Shaping a minibinder for a bacterial Pleckstrin homology domain

The target is a Pleckstrin homology domain-containing protein from Bacillales, possibly just one domain of it: MSVQVVLEDTELILDISGWTSITTLKRKIKIPYNSVVEVQTGSFKFPLTSIKRTGITTLDYKAGIFLIDGKKHFLTYHEDNKVIILSLKENEFDKVVIESEDPEQLANNILLRCSSLK

The starting design is an 89-residue minibinder: GNAELVAIAVDAFASMFSGAEPEEGERYDEEEIFRGLNDPDELREGKSIMRSALREQGVSERMIDRILRAFRDRRFRREFARRSARRLN

The predicted pose of the binder on its target:
């Protein structure tokens, strides 16, 4: 997988490699747990009004940095119904949407480390 | 010929970036694209993405299959990477 989620003590790290790093021009995104406002799982709808900053879009794939409803999103997914959605404060991105084989498990692991959400 | 196949592939690849505005000084690196195409796992992912882009361009499935098979050829991958970097930069 070209995006790996690494859960460290104070932050989660998105390690971006392969085609995703080439097309998005991003290799690493650091997200302090204290920056996480909300964690959602399930589906993300990509609006027709989205504005692409960097990266690629196809009908079946979204990877890159997008402005959606005035908020900066980092997206990387093939299946838009198997995603985790992180809403963030004080971060380069307002939202991060990534595909996961088990979004609920990943969400739970993140929430365990987010003391401000408990 | 292969030159035509490369051109179609580059057009589809570049179309995926439509509307993108990288920061000044950020450039797509031909060697990184080429290396990604030489790694079997990355090539498989890249082919999947390319198939989707080619379909959006209206390329027939027969032609898509020809293009994706051409990615097995190292010379094809090198030329694709070279032209793609030029197109995107």
């Amino acid at each position: 997988m070209s995006v790996q989620v690494v859960l460290e003590d104070t932050e989660l790290i998105l390690d971006i490699s392969g085609w995703t790093s080439i097309t998005t021009l991003k290799r690493k995104i650091k997200i302090p747990y204290n920056s996480v406002v909300e964690v959602q799982t399930g589906s993300f709808k990509f609006p027709l009004t989205s504005i692409k900053r960097t990266g690629i879009t196809t009908l079946d794939y979204k990877a890159g940095i997008f402005l959606i409803d005035g908020k900066k999103h980092f997206l990387t997914y093939h299946e838009d119904n198997k995603v985790i959605i992180l809403s963030l404060k004080e971060n380069e991105f307002d939202k991060v949407v990534i595909e996961s084989e088990d979004p609920e498990q990943l969400a739970n692991n993140i929430l365990l480390r987010c003391s401000s959400l408990k | 010929g292969n030159a035509e196949l490369v051109a179609i592939a580059v057009d589809a690849f570049a179309s995926m970036f439509s509307g993108a505005e990288p920061e000044e000084g950020e450039r797509y690196d031909e060697e990184e694209i080429f290396r990604g195409l030489n790694d079997p796992d990355e090539l498989r992912e890249g082919k999947s993405i390319m198939r989707s882009a080619l379909r959006e361009q209206g390329v027939s499935e027969r032609m898509i299959d020809r293009i994706l098979r051409a990615f097995r050829d190292r010379r094809f991958r090198r030329e694709f990477a070279r032209r793609s970097a030029r197109r995107l930069n």

The site includes a helical patch of the target around W19, I22 and T23, and a stretch of strands and loops from K52 to Y61. Binder F13 and L37 lie against target W19, while M16 and F17, on the binder's first helix, meet target I56. The loop after that helix runs past target K52, R53 and L25, and the binder's third helix reaches from target G18 to L59.

All structures and outcomes here are computed predictions, and none has been checked in the lab. Mutations are always in the binder, and each mutant is built from, and compared with, the best design so far.

What happens with S18E, just after the first helix, and S48R in the third?

Prediction: The pair is strongly damaging. Binder S18 originally hydrogen bonds to target K52 through its backbone, and S48 has no steady partner. With both serines replaced by long, charged residues, the binder cannot be placed reliably on the target, so there are no new contacts to explain the result.

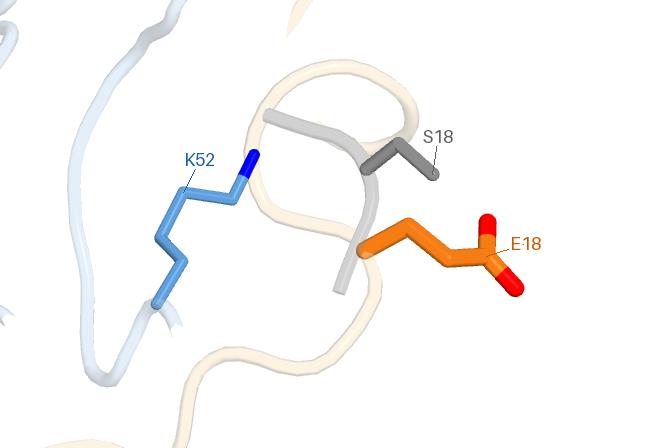
S18E beside target K52, with the old side chain in gray, the new one in orange and the target in blue. These views use one predicted model apiece and draw its polar contacts as dashes; a bond that most other predictions lack is treated as absent in the text.

How do E42D and E56H in the third helix fare with E79D in the fifth?

Prediction: Together they are damaging. Binder E42 rests against target G18 and bonds to W19 through its backbone, binder E56 lies along target T58 and L59, and binder E79 makes no lasting contact. The mutant's position is uncertain. Disturbing both ends of the third helix may be the cause, but no single mutation can be blamed.

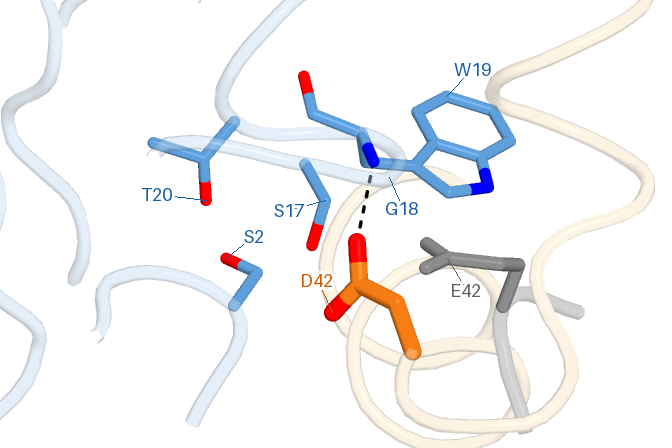
E42D among target S17, G18, W19 and T20.

What about G36P in the second helix, with E42I and S52F in the third?

Prediction: This is a damaging combination, and it yields no dependable bound structure. Beforehand, binder G36 just grazes target W19, and the small S52 hydrogen bonds to target T58 and D60. Phenylalanine has no hydroxyl for such bonds, proline can strain a helix, and isoleucine adds a branch near target G18. Any of these could contribute.

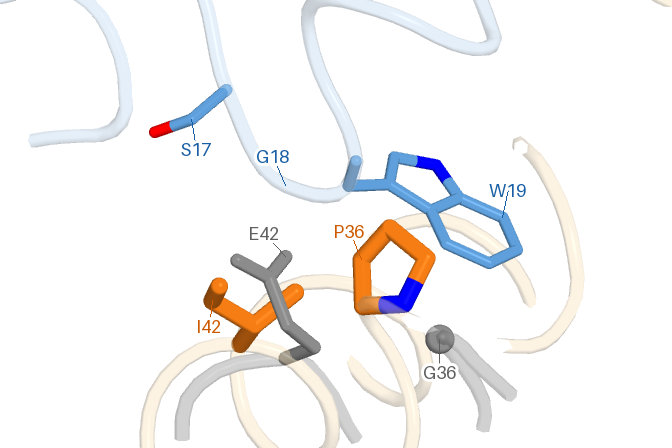
E42I and G36P near target S17, G18 and W19.

What if S18E and S48R come with G46F, in the third helix?

Prediction: The trio is advantageous, and all three mutations are carried forward. Where glycine hardly reached target W19, F46 sets an aromatic ring against it. Binder R48 contacts and hydrogen bonds to target H78, and E18 keeps the backbone bond to target K52. Target W19 also gains contact with binder I33 and a bond to the backbone of binder G36.

Since S18E and S48R on their own are strongly damaging, G46F makes the difference in this setting. The ring probably fills a space beside the tryptophan, burying its broad hydrophobic face and helping neighboring residues settle around it.

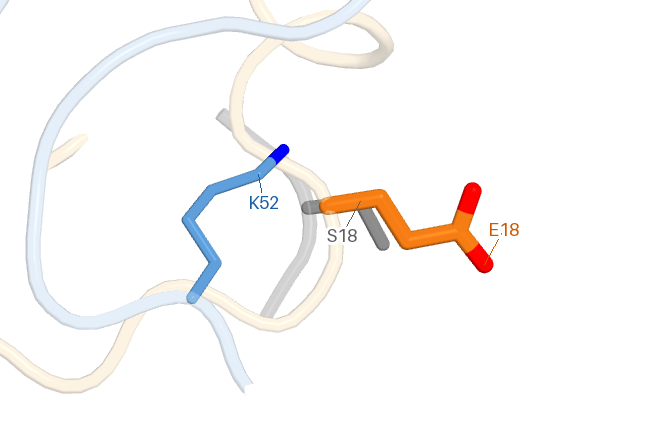
S18E next to target K52.

How does the design respond to F13Y in the first helix, R27K in the loop and E42P?

Prediction: The effect is damaging. Binder Y13 still meets target W19, and K27 brushes target L25 as lightly as arginine did. P42 stays against target G18, but the backbone bonds from binder positions 42 and 36 to target W19 disappear. Proline has no backbone NH to donate, which makes it a plausible suspect, though it is not tested alone.

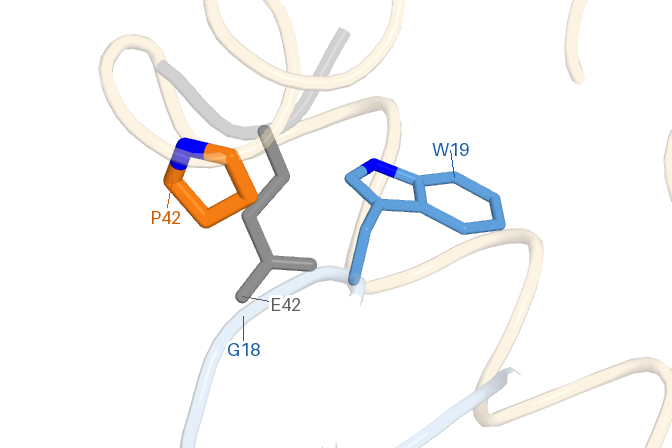
E42P with target G18 and W19.

What do the loop mutations E23K and E26R do alongside I49A in the third helix?

Prediction: They are severely damaging. Binder position 23 gives up a faint contact with target R53, while R26 and A49 still reach target L25 and Y61, respectively. The clearer losses lie elsewhere, as binder I33, G36 and L37 all let go of target W19. Two charge reversals and a smaller hydrophobic side chain may shift how the binder sits.

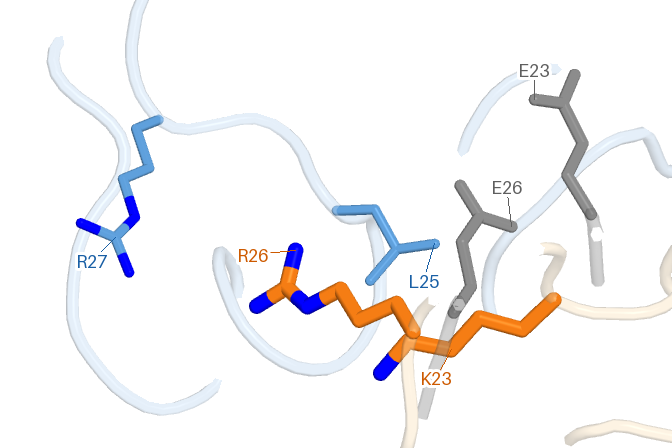
E26R and E23K with target L25 and R27, the old binder overlaid on the new pose.

What does E42R do by itself?

Prediction: It is damaging. Arginine preserves both the contact with target G18 and the backbone bond to target W19, yet binder G36 loses its own bond to that tryptophan. The side chain at position 42 evidently matters even when its direct contacts survive, perhaps through its charge or fit.

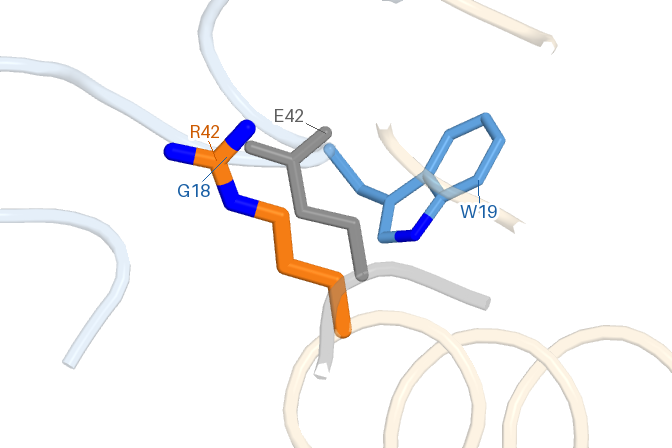
E42R beside target G18 and W19.

What follows from L37I in the second helix, plus F46E and E56L in the third?

Prediction: The result is highly damaging, and the binder has no well-defined placement. Binder L37 and F46 both lay against target W19, and E56 bonded to the backbone of target L59. Putting a charge where a ring covered the tryptophan is likely costly, although leucine's inability to make that side-chain bond and the new branching at position 37 could also count.

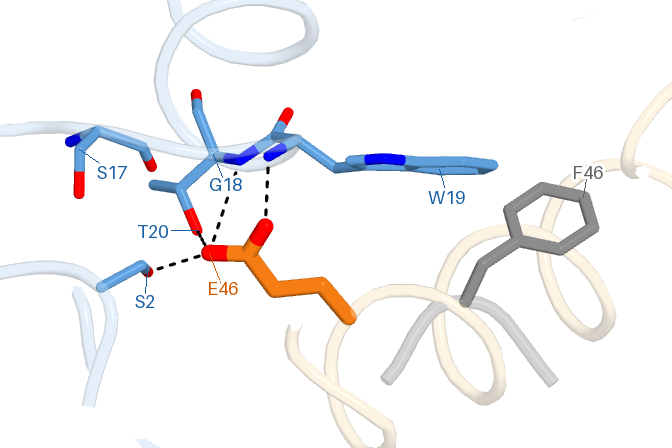
F46E with target W19 and the nearby S17, G18 and T20.

Does K47E, a charge reversal in the third helix, change anything?

Prediction: This mutation is advantageous and joins the best design so far. Neither lysine nor glutamate makes a steady contact with the target here, so the contacts do not explain the gain. Longer-range electrostatics or an effect within the binder are possibilities.

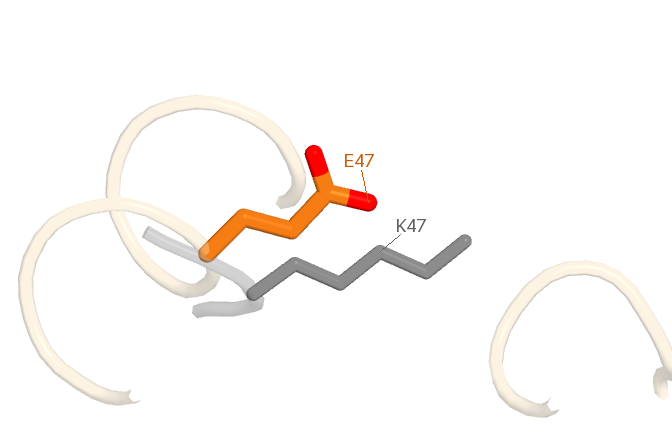
K47E, with no target residue close enough to be drawn.

How about A20Q in the loop and A53G in the third helix?

Prediction: The two together are advantageous, and both are kept. Binder Q20 retains alanine's contact with target K52 and adds a hydrogen bond to the backbone of target G55, a job suited to its long, amide-tipped side chain. Position 53 only skims target T58 either way.

Elsewhere, binder Y28 settles against target T23 and bonds to its backbone, while binder E42 loses some packing with target W19. The glutamine's new bond is an appealing explanation, but the two mutations are not separated.

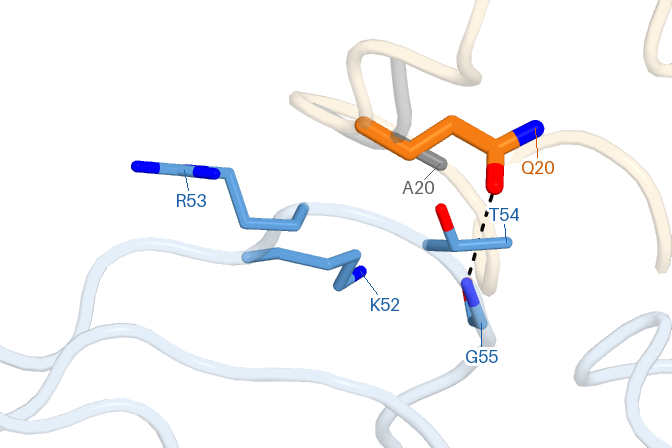
A20Q alongside target K52, R53, T54 and G55.

What comes of Q20P and E21P in the loop, combined with I49L?

Prediction: This set is strongly damaging. Binder P20 loses the bond to target G55, and P21 loses the backbone-to-backbone bond with target R53. Further along, binder E26 leaves target L25 and Y28 stops bonding to target T23, suggesting that two rigid prolines distort the loop. Binder L49 keeps target Y61 and adds I56, while binder E45 trades its bond with target H78 for one with S2.

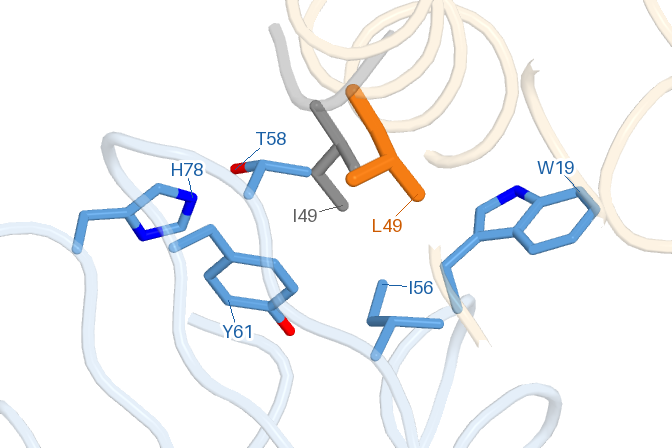
I49L among target W19, I56, Y61 and H78.

What is the effect of F17Y, which adds one hydroxyl to the first helix?

Prediction: Small as it is, the change is very damaging. Tyrosine touches the same target residues as phenylalanine, namely T23, G55 and I56, but binder Y28 loses both its packing and its bond with target T23. The hydroxyl may be too bulky or too polar for this spot, disturbing a neighbor that shares the same target residue.

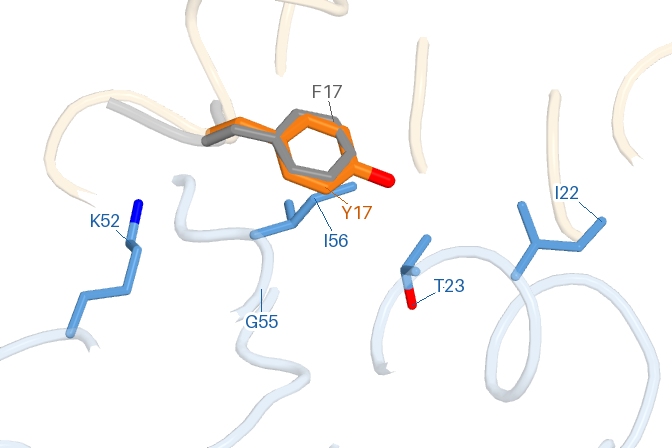
F17Y with target I22, T23, G55 and I56.

Where do G36R and E42M take the design?

Prediction: They prove heavily damaging. Binder R36 spreads over target G18, W19 and I22 and hydrogen bonds to target S21 and the G18 backbone, replacing glycine's bond to W19. M42 keeps its own backbone bond but cannot reproduce glutamate's bond to the target W19 backbone. Despite further new contacts from binder Y28 and I49, F13 parts from target W19 and Y28 from target T23. The added contacts apparently fail to make up for those displaced.

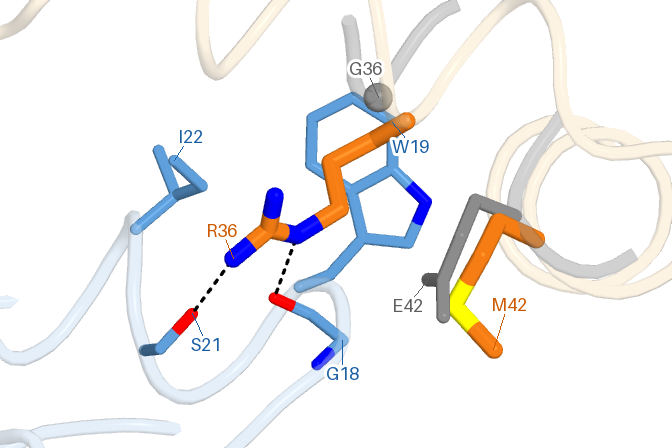
G36R and E42M around target G18, W19, S21 and I22.

What if the loop takes Q20N and E26P, and the second helix takes E32P?

Prediction: The outcome is strongly damaging, with no trustworthy arrangement of the complex. Previously, binder Q20 bonded to target G55, E26 leaned on target L25, and E32 lightly touched target I22 and R27. Asparagine may be too short to make glutamine's bond, and the prolines may bend the loop and helix, but their shares are unknown.

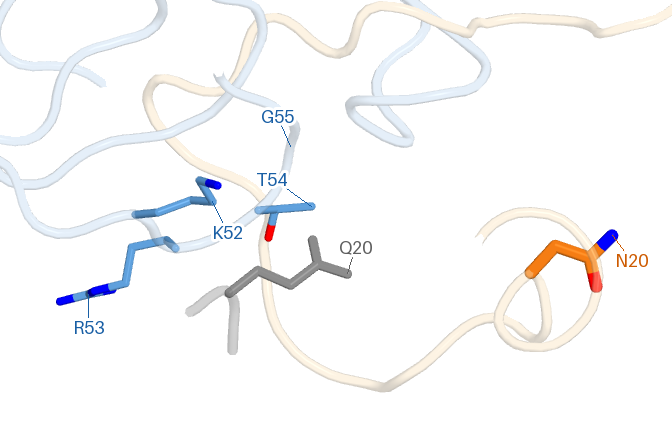
Q20N near target K52 through G55, with the mutant overlaid on the earlier design's pose.

How does the third helix handle two isoleucines, E42I and E56I?

Prediction: These are severely damaging, and the binder adopts a different pose. Binder I42 now meets target W19 and I56 without the former hydrogen bonds, while binder position 56 loses its hold on target T58 and L59. Both glutamates bonded to the target's backbone, which a hydrocarbon side chain cannot do, so they may help keep the helix aligned.

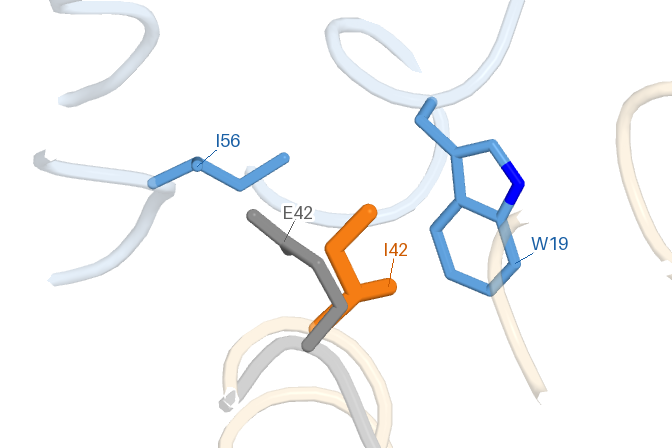
E42I with target W19 and I56, the old binder superimposed on the new pose.

What happens when Q20A is paired with E56R?

Prediction: The pairing is very damaging. Binder A20 touches target K52 and T54 but cannot bond to G55. R56 remains against target T58 and L59, though its hydrogen bond moves from the backbone of L59 to that of T57. Binder Y28 also loses its bond to target T23. This fits a useful role for Q20, although the charge reversal could be responsible too.

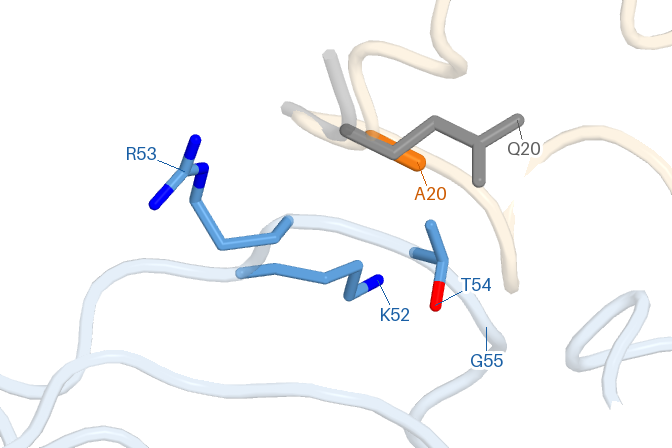
Q20A beside target K52, T54 and G55.

And how do F17Y and I49L behave together?

Prediction: The double mutant is strongly damaging. Binder Y17 keeps phenylalanine's partners, L49 reaches target I56 as well as Y61, and E26 gains a bond to target T54. However, binder Y28 again comes away from target T23, and E45 loses its bond to target H78, as in the other mutant with I49L. F17Y alone causes a large drop, so all we learn is that I49L does not rescue it.

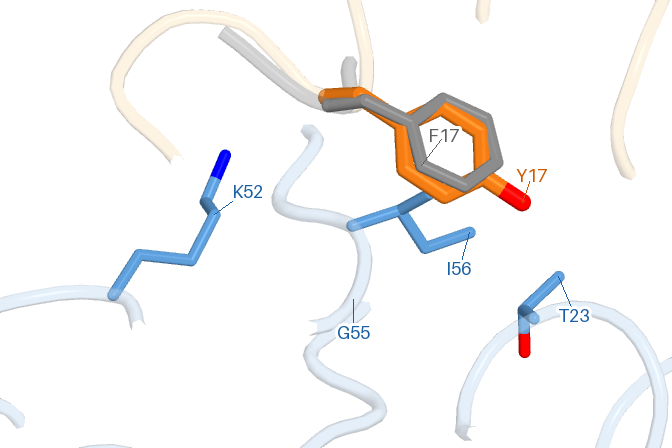
F17Y near target T23, K52, G55 and I56.

What does G36H do in combination with E42D and E56H?

Prediction: Jointly they are highly damaging. Binder H36 contacts target G18, W19 and I22 but lacks glycine's backbone bond. The shorter D42 retains only its backbone bond to target W19, and H56 scarcely reaches target L59. Binder Y28 shifts from target T23 to I22, and E45 switches its bond from target H78 to S2. As with arginine, bulk at position 36 may rearrange the interface, though the other mutations cloud that reading.

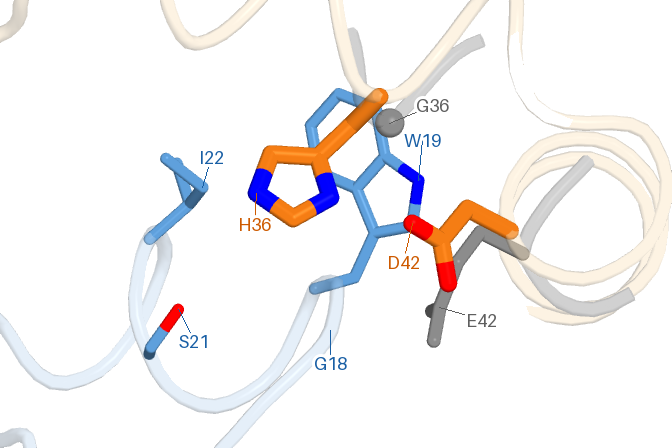
G36H and E42D with target G18, W19, S21 and I22.

The best design overall carries S18E, A20Q, G46F, K47E, S48R and A53G, a set predicted to be strongly advantageous over the start, with a confidently modelled interface. Its sequence is: GNAELVAIAVDAFASMFEGQEPEEGERYDEEEIFRGLNDPDELREFERIMRSGLREQGVSERMIDRILRAFRDRRFRREFARRSARRLN

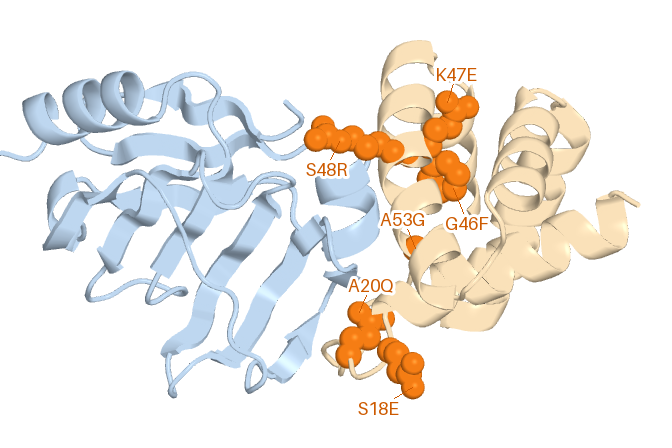
The final complex, with the target in pale blue, the binder in pale orange and side chains that differ from the start as orange spheres.

So what does this target want from a binder? The predictions favor a hydrophobic enclosure for target W19, built from binder F13, I33, L37 and an aromatic ring at position 46. Beside it, they favor glycine at binder position 36 and glutamate at 42, both hydrogen bonded to that tryptophan. Every mutant that replaces either fares worse, although only E42R is tested alone. Around target I56, T58 and Y61, the preferred binder residues are the nonpolar M16, F17 and I49.

Polar groups of the right reach complete the modelled interface. Binder Q20, Y28 and E56 bond to the target backbone at G55, T23 and L59, respectively, and the small S52 bonds to target T58 and D60. Binder E45 and R48 meet target H78, and away from the contacts, glutamate is favored over lysine at position 47.

The predictions argue most directly against tyrosine at binder position 17 and arginine at 42. From combined mutations, they also caution against a charge at 46, bulk at 36, replacing E56, and prolines in the contacting loop or helices. Extra contacts are a poor guide when they come at the cost of those already made with target W19 and T23.